Engineer: The target is a bacterial DUF3037 domain-containing protein: MTYDYAVIRLVPRVDRGEFINVGVILSSSATGFLKTKIHVNEARVLAFDPKADLESMRATLNAIPLICEGGNLAGDLGKLPLRERFHWLTAPRSSSVQTSPVHSGRCRDLQLALDDVFAKMVL

The starting nanobody, numbered sequentially: EVQLVESGGGLVQPGGSLRLSCTTSTSISRAAQIGWYRQAPGKQRELVASITSRGRINYADSMKGRFTISRDNARNTVFLEMNNLTTEDTAVYYCNARLLPYDGELQSYWGQGTQVTVSS

In silico complex, binder last:
């Protein structure tokens, strides 16, 4: 199976462009797979920027799994097809929550691919 | 462990009102979604209302205009105001919270439920 993924980044100072990896979004439109895993090491974030607004960052990050699932809780975005939701989630932004460029891979099990990329890139 | 405790259920006459409460053992600001479901005898559990950490609210179409969800983050409590109740609203009402646990995927947690009975 072919999949696409991006790494979720916290960018506490958008003007400086420095970031911490905090998650992965992985998609396979052929199978209807769109899922995310997120882990925020708060101590690392605050060491990076003592003024970081963790509550606001968590609220933004919490929207990502809802957009992955689709439906009304993700607003108008949740009504979009899976491929468009992934495209929106990974679009370039100038905000404190961004992603890496999209990368592709092949796997036999999409959940294991998500777990593996998450462990390598975030943990 | 995330624990959810519902309260405020009971017997009410048609046209009456009830306010349900759900108190959580963790900060509700950490929940991606929290809200209310109900299950009447012989029916599937259905969404009533939910609210996201950013404040986006979703109501089931049949409850729109009669039910209001709100939250008090300081008290870790989510409320459901139910007005103009009918016998069709008789059900067990469950609190549900969805959060990101240590393994990083969204997980669902349920309370034990509170009975709402609308009857003369």
């Amino acid at each position: 199976m072919t999949y696409d993924y991006a790494v979720i980044r916290l960018v506490p100072r958008v003007d400086r462009g420095e970031f911490i990896n905090v998650g992965v979004i992985l998609s396979s439109s052929a199978t209807g797979f769109l899922k995310t895993k997120i882990h925020v090491n708060e101590a690392r974030v605050l060491a990076f920027d003592p003024k970081a607004d963790l509550e606001s960052m968590r609220a933004t990050l919490n929207a990502i799994p809802l957009i992955c699932e689709g439906g009304n809780l993700a607003g108008d975005l949740g009504k979009l097809p899976l491929r468009e939701r992934f495209h929106w989630l990974t679009a370039p932004r100038s905000s404190s929550v961004q992603t890496s460029p999209v990368h592709s891979g092949r796997c036999r099990d999409l959940q294991l691919a998500l777990d593996d990329v998450f462990a390598k890139m975030v943990l | 462990e995330v624990q959810l405790v519902e309260s405020g259920g009971g017997l009410v006459q048609p046209g009456g009102s009830l306010r349900l409460s759900c108190t959580t053992s963790t900060s509700i600001s950490r929940a991606a979604q929290i809200g209310w479901y109900r299950q009447a005898p012989g029916k599937q559990r259905e969404l009533v209302a939910s609210i996201t950490s950013r404040g986006r609210i979703n109501y089931a179409d049949s409850m729109k205009g009669r039910f209001t969800i709100s939250r008090d983050n300081a008290r870790n409590t989510v409320f459901l105001e139910m007005n103009n109740l009918t016998t069709e609203d008789t059900a067990v009402y469950y609190c549900n919270a969805r959060l990101l646990p240590y393994d990083g995927e969204l997980q669902s947690y349920w309370g034990q439920g509170t009975q709402v009975t609308v009857s003369s």

Analyst: All structures and binding outcomes here are computed, not measured.

Engineer: Does R30G+R54G+R98K hurt or help binding?

Analyst: It hurts badly, by prediction. In the binder's CDR1, G30 escapes a like charge, target R58, and hydrogen-bonds to N62 through its backbone. But CDR2's G54 loses target A59 and T60, and CDR3's K98 rests on L73 without arginine's salt bridge to E69. The start remains the baseline.

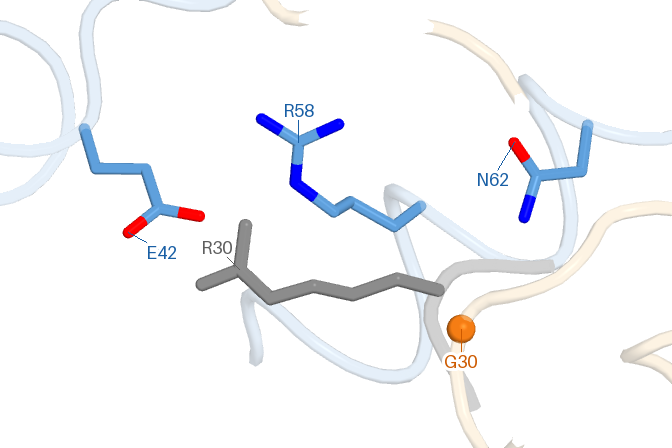
R30G near target E42, R58 and N62, with the old side chain gray, the new orange and target residues blue. Dashes in these pictures mark polar contacts in a single prediction; the text counts only contacts that most of the models share.

Engineer: What does S50G+S53I+L106V do to affinity?

Analyst: It lowers predicted affinity sharply, with no reliable pose. Binder S50 only grazes the target, but isoleucine cannot reproduce S53's hydrogen bond to target N62, and valine may fall short of P65, where L106 packs.

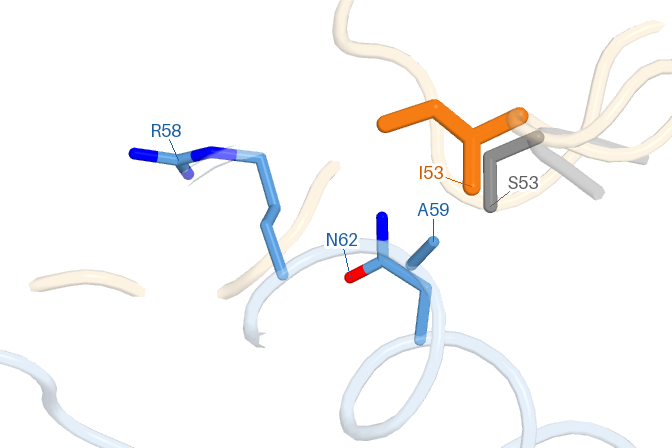
S53I near target R58, A59 and N62.

Engineer: Is A32I+D103E+E105D predicted to bind better?

Analyst: No, far worse, and its placement is uncertain. Binder A32 sits against target N62, perhaps with little spare room. The acidic swaps keep their charge but change reach, and D105 may miss E105's links to target K35 and Q111.

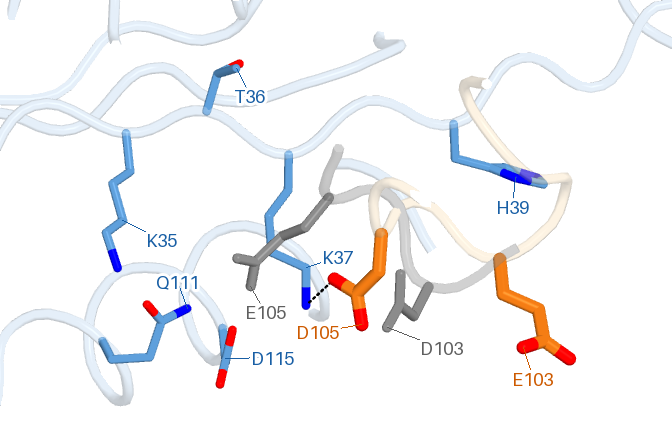
E105D and D103E near target K35, K37 and Q111.

Engineer: With A31T+R56H+R98K, is binding increased, decreased or unchanged?

Analyst: Greatly decreased in the prediction, without a dependable pose. Binder A31 hardly meets the target, whereas R56 lies against target L73 and G75, and R98 pairs with E69. Shortening those arginines could disturb both contacts.

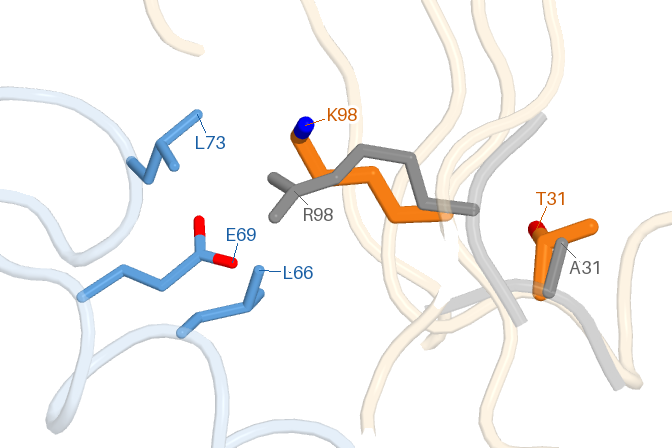
R98K and A31T with target L66, E69 and L73.

Engineer: Does R54K+L100G+L106P help or hurt?

Analyst: It is predicted to hurt severely, and no pose is convincing. K54 keeps its charge, but the binder gives up the leucines covering target I38 and P65. Glycine and proline may also reshape CDR3.

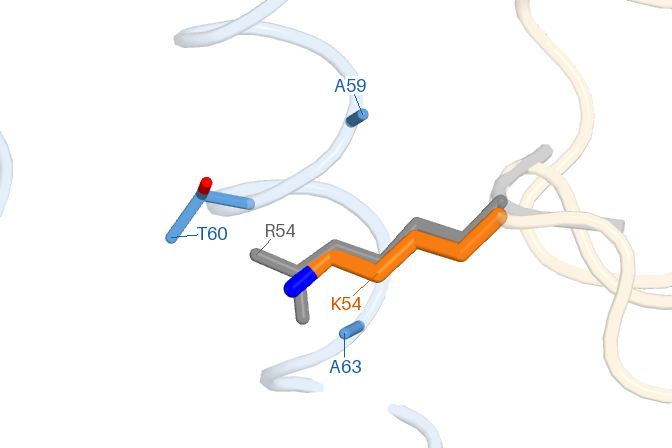
R54K near target A59, T60 and A63.

Engineer: How does A31E+R56E+L106I affect affinity?

Analyst: Computed affinity drops steeply, leaving no trustworthy pose. The binder gains acids, including one beside target L73 and G75, while isoleucine's earlier branching may fit P65 poorly. I can't separate these effects.

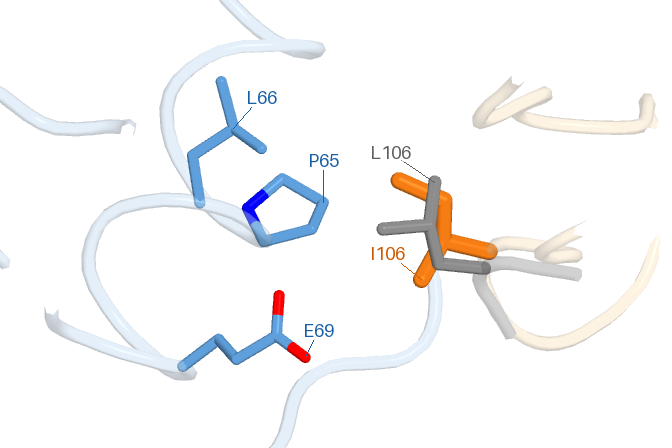
L106I near target P65, L66 and E69.

Engineer: Is R30K+N58D+L100I the better binder?

Analyst: No, it is predicted comparable, so the baseline stays. Binder K30 makes a backbone hydrogen bond to target N62, D58 still touches L73, and I100 covers both I38 and P65, though R54 loses some contact with T60. Similar shapes seem tolerated here.

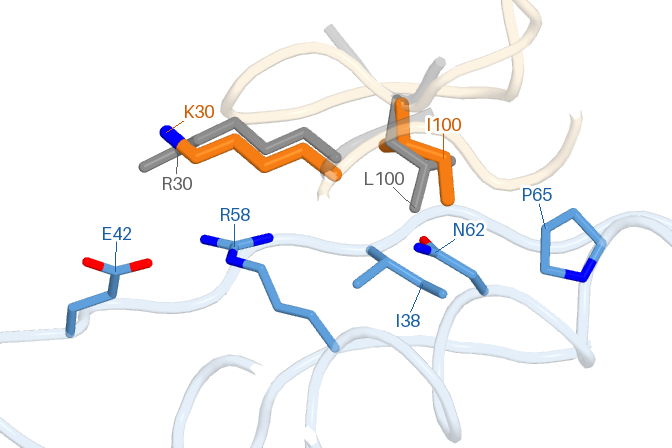
L100I and R30K near target I38, R58, N62 and P65.

Engineer: How would you classify binding with L99A+D103S?

Analyst: Increased, as modelled, and this becomes the baseline. Binder position 99 makes no lasting contact either way. S103 trades a backbone hydrogen bond to target K37 for packing and hydrogen bonding with H39, and L100 adds P65. CDR3 may settle better, though neither mutation is isolated.

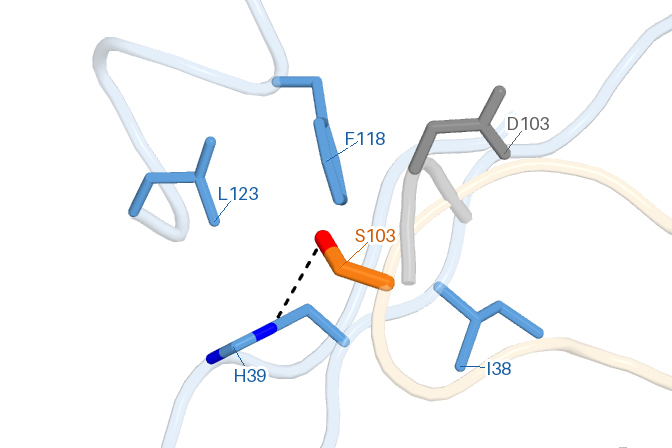
D103S near target I38, H39 and F118.

Engineer: Does N58H+R98N+E105Y hurt or help?

Analyst: It hurts greatly in the model, with no credible pose. H58 alters the binder's contact with target L73, and neutral N98 and Y105 cannot form the salt bridges to target E69 and K35, a plausible cost.

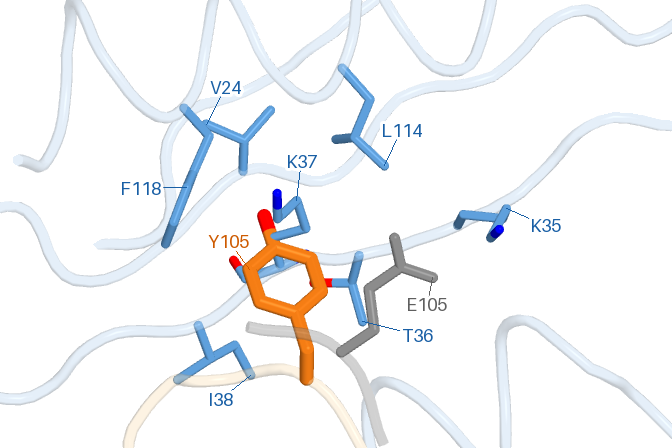
E105Y laid onto the earlier pose, near target K35, K37 and F118.

Engineer: What happens to affinity with S29R+R98Y+G104N?

Analyst: It is expected to fall a long way, and the pose is unresolved. Binder S29 is peripheral, but Y98 removes the charge facing target E69. N104 adds bulk where glycine bonds backbone to backbone with target I38.

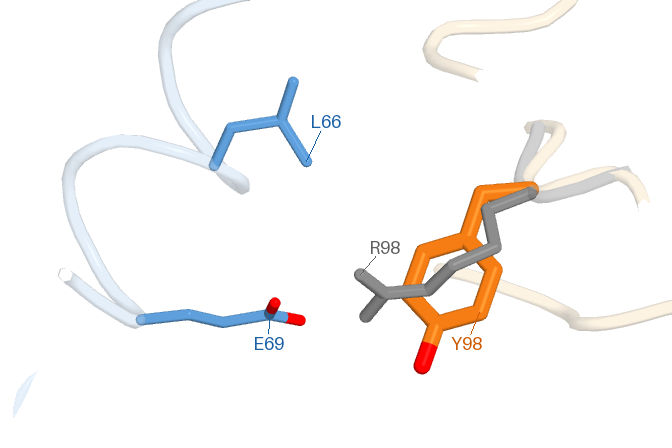
R98Y laid onto the earlier pose, near target L66 and E69.

Engineer: Is A32L+S50N+S103G predicted to be better?

Analyst: No, much worse, with no settled placement. Leucine may crowd target N62 and L66, where binder A32 nestles. N50 enlarges a marginal contact with target L73, and G103 loses the serine that engages H39.

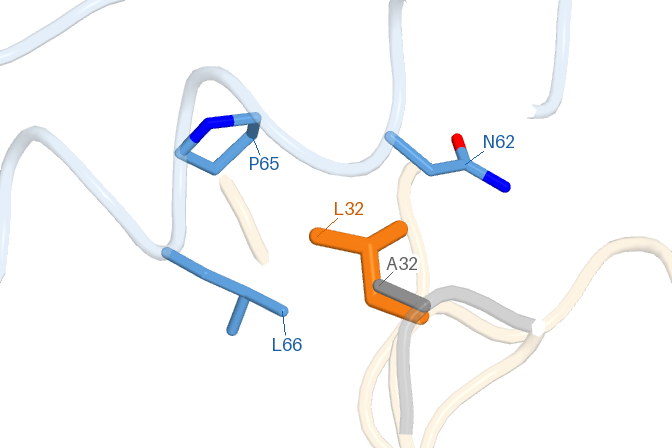
A32L near target N62, P65 and L66.

Engineer: Is binding up, down or unchanged with A31I+Q33A+P101D?

Analyst: Up, by prediction, giving a new baseline. Binder I31 still only brushes target N62, and D101 loses proline's faint touch on I38. A33 packs against L66 as well as L73, and E105 gains a salt bridge to target K37, although CDR2 loses packing on L73. The smaller residue at 33 may allow a closer fit.

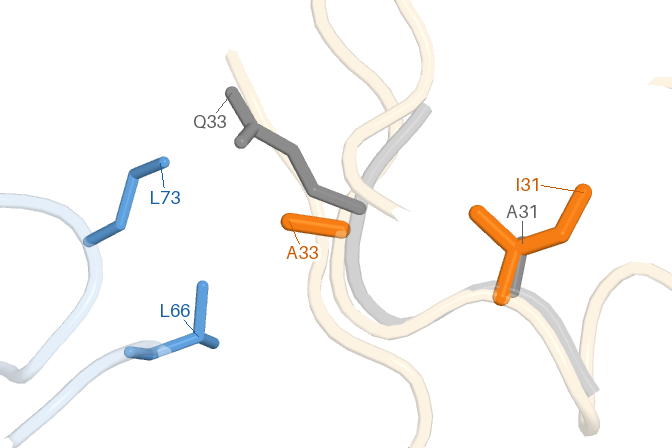
Q33A and A31I with target L66 and L73.

Engineer: Does R56A+G104M+L106G help or hurt?

Analyst: The prediction is that it hurts heavily, with no reliable pose. Binder A56 cannot make arginine's hydrogen bond to target L73's backbone, M104 may crowd the pairing with I38, and G106 strips the side chain covering P65 and E69.

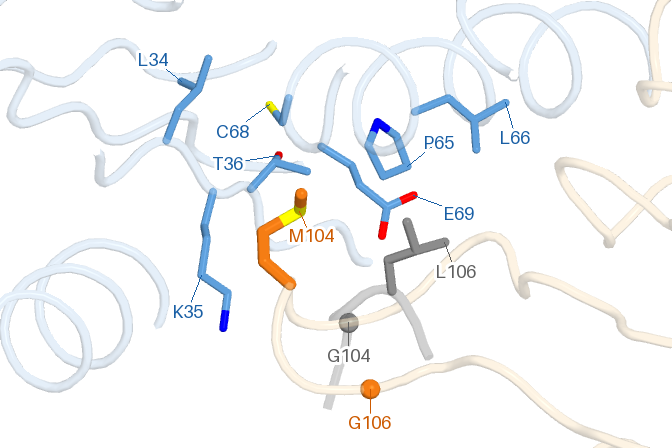
G104M and L106G laid onto the earlier pose, near target K35, P65 and E69.

Engineer: What does R30Q+R56L+G104D do to affinity?

Analyst: It lowers predicted affinity. Binder Q30 bonds to target N62 through its backbone but forfeits the salt bridge R30 now makes with E42. L56 loses the hydrogen bond to L73. D104 keeps the backbone pairing with I38 and adds H39 and F118, so a side chain can fit there, but the losses apparently outweigh it.

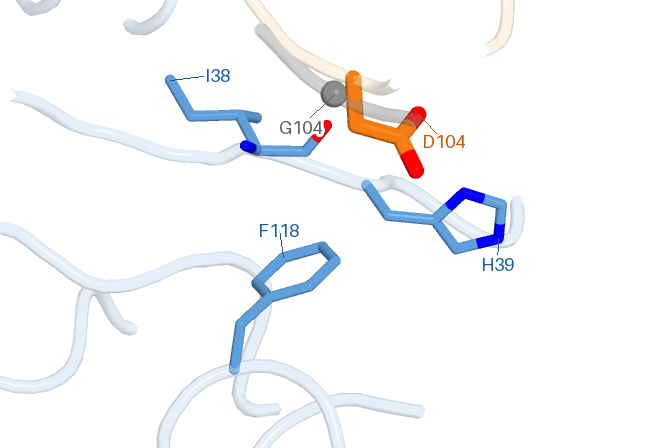
G104D near target I38, H39 and F118.

Engineer: Is S50L+N58K+R98N the stronger binder?

Analyst: No, it is predicted far weaker, and it docks differently. Binder L50 moves from target L73 to N62, K58 from N72 to L66, and N98 to A63. Losing the salt bridge to E69 may help unseat the original pose.

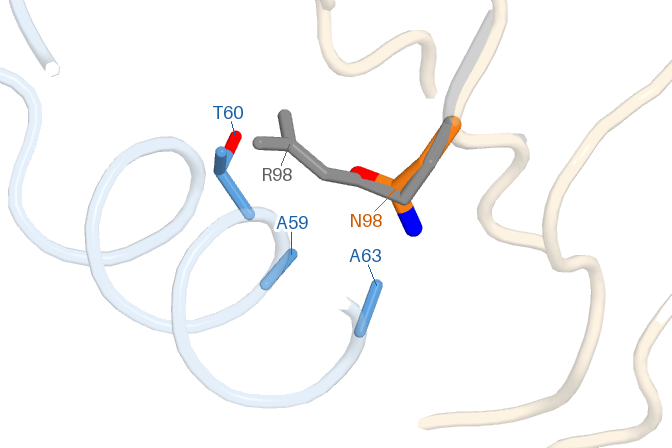
R98N near target A59, T60 and A63, with the old binder laid onto the new pose.

Engineer: How do you classify binding with I28L+R54G+R98K?

Analyst: Increased, as computed, so these are kept. Binder position 28 stays off the target, G54 gives up target A59, and A33 loses L73. K98 keeps the E69 salt bridge while packing against L66, E69 and L73. R54G+R98K also appears in the first variant, where that bridge breaks, so its effect probably depends on retaining R30 or on the other mutations.

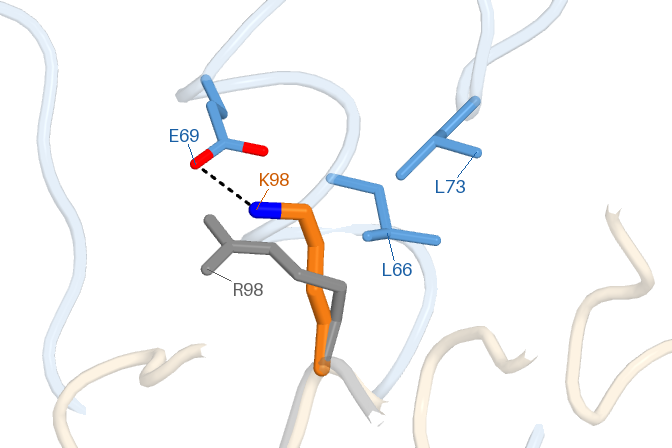
R98K near target L66, E69 and L73.

Engineer: Which design is best overall?

Analyst: That last variant, which carries I28L+A31I+Q33A+R54G+R98K+L99A+P101D+D103S. It has a confidently modelled interface and is predicted to bind far better than the start: EVQLVESGGGLVQPGGSLRLSCTTSTSLSRIAAIGWYRQAPGKQRELVASITSGGRINYADSMKGRFTISRDNARNTVFLEMNNLTTEDTAVYYCNAKALDYSGELQSYWGQGTQVTVSS

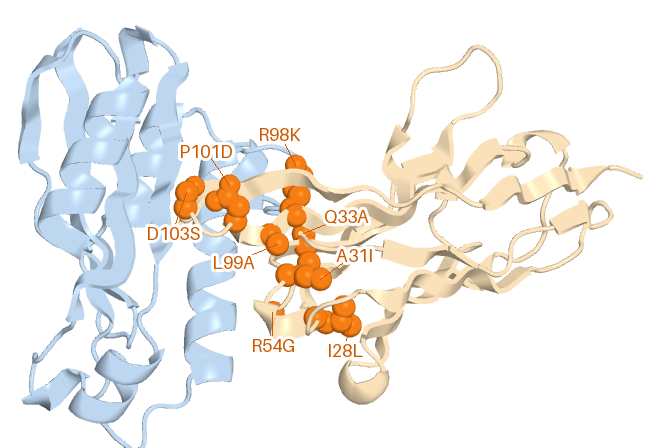
The final complex, target pale blue and binder pale orange, with side chains that differ from the start as orange spheres.

Engineer: What does this target want from a binder?

Analyst: The predictions favor small residues against its helix: binder A32 and A33 on target L66, with S53 hydrogen-bonding to N62. They favor aliphatic side chains at binder 100 and 106, covering target I38 and P65, and backbone pairing from G104 to I38. Charges are best matched: binder R30 to target E42, lysine or arginine at 98 to E69, and E105 to K35 and K37.

They disfavor variants that enlarge binder 32, neutralize 98, or replace R56, E105 or L106. Since mutations always come in groups, each preference is an inference.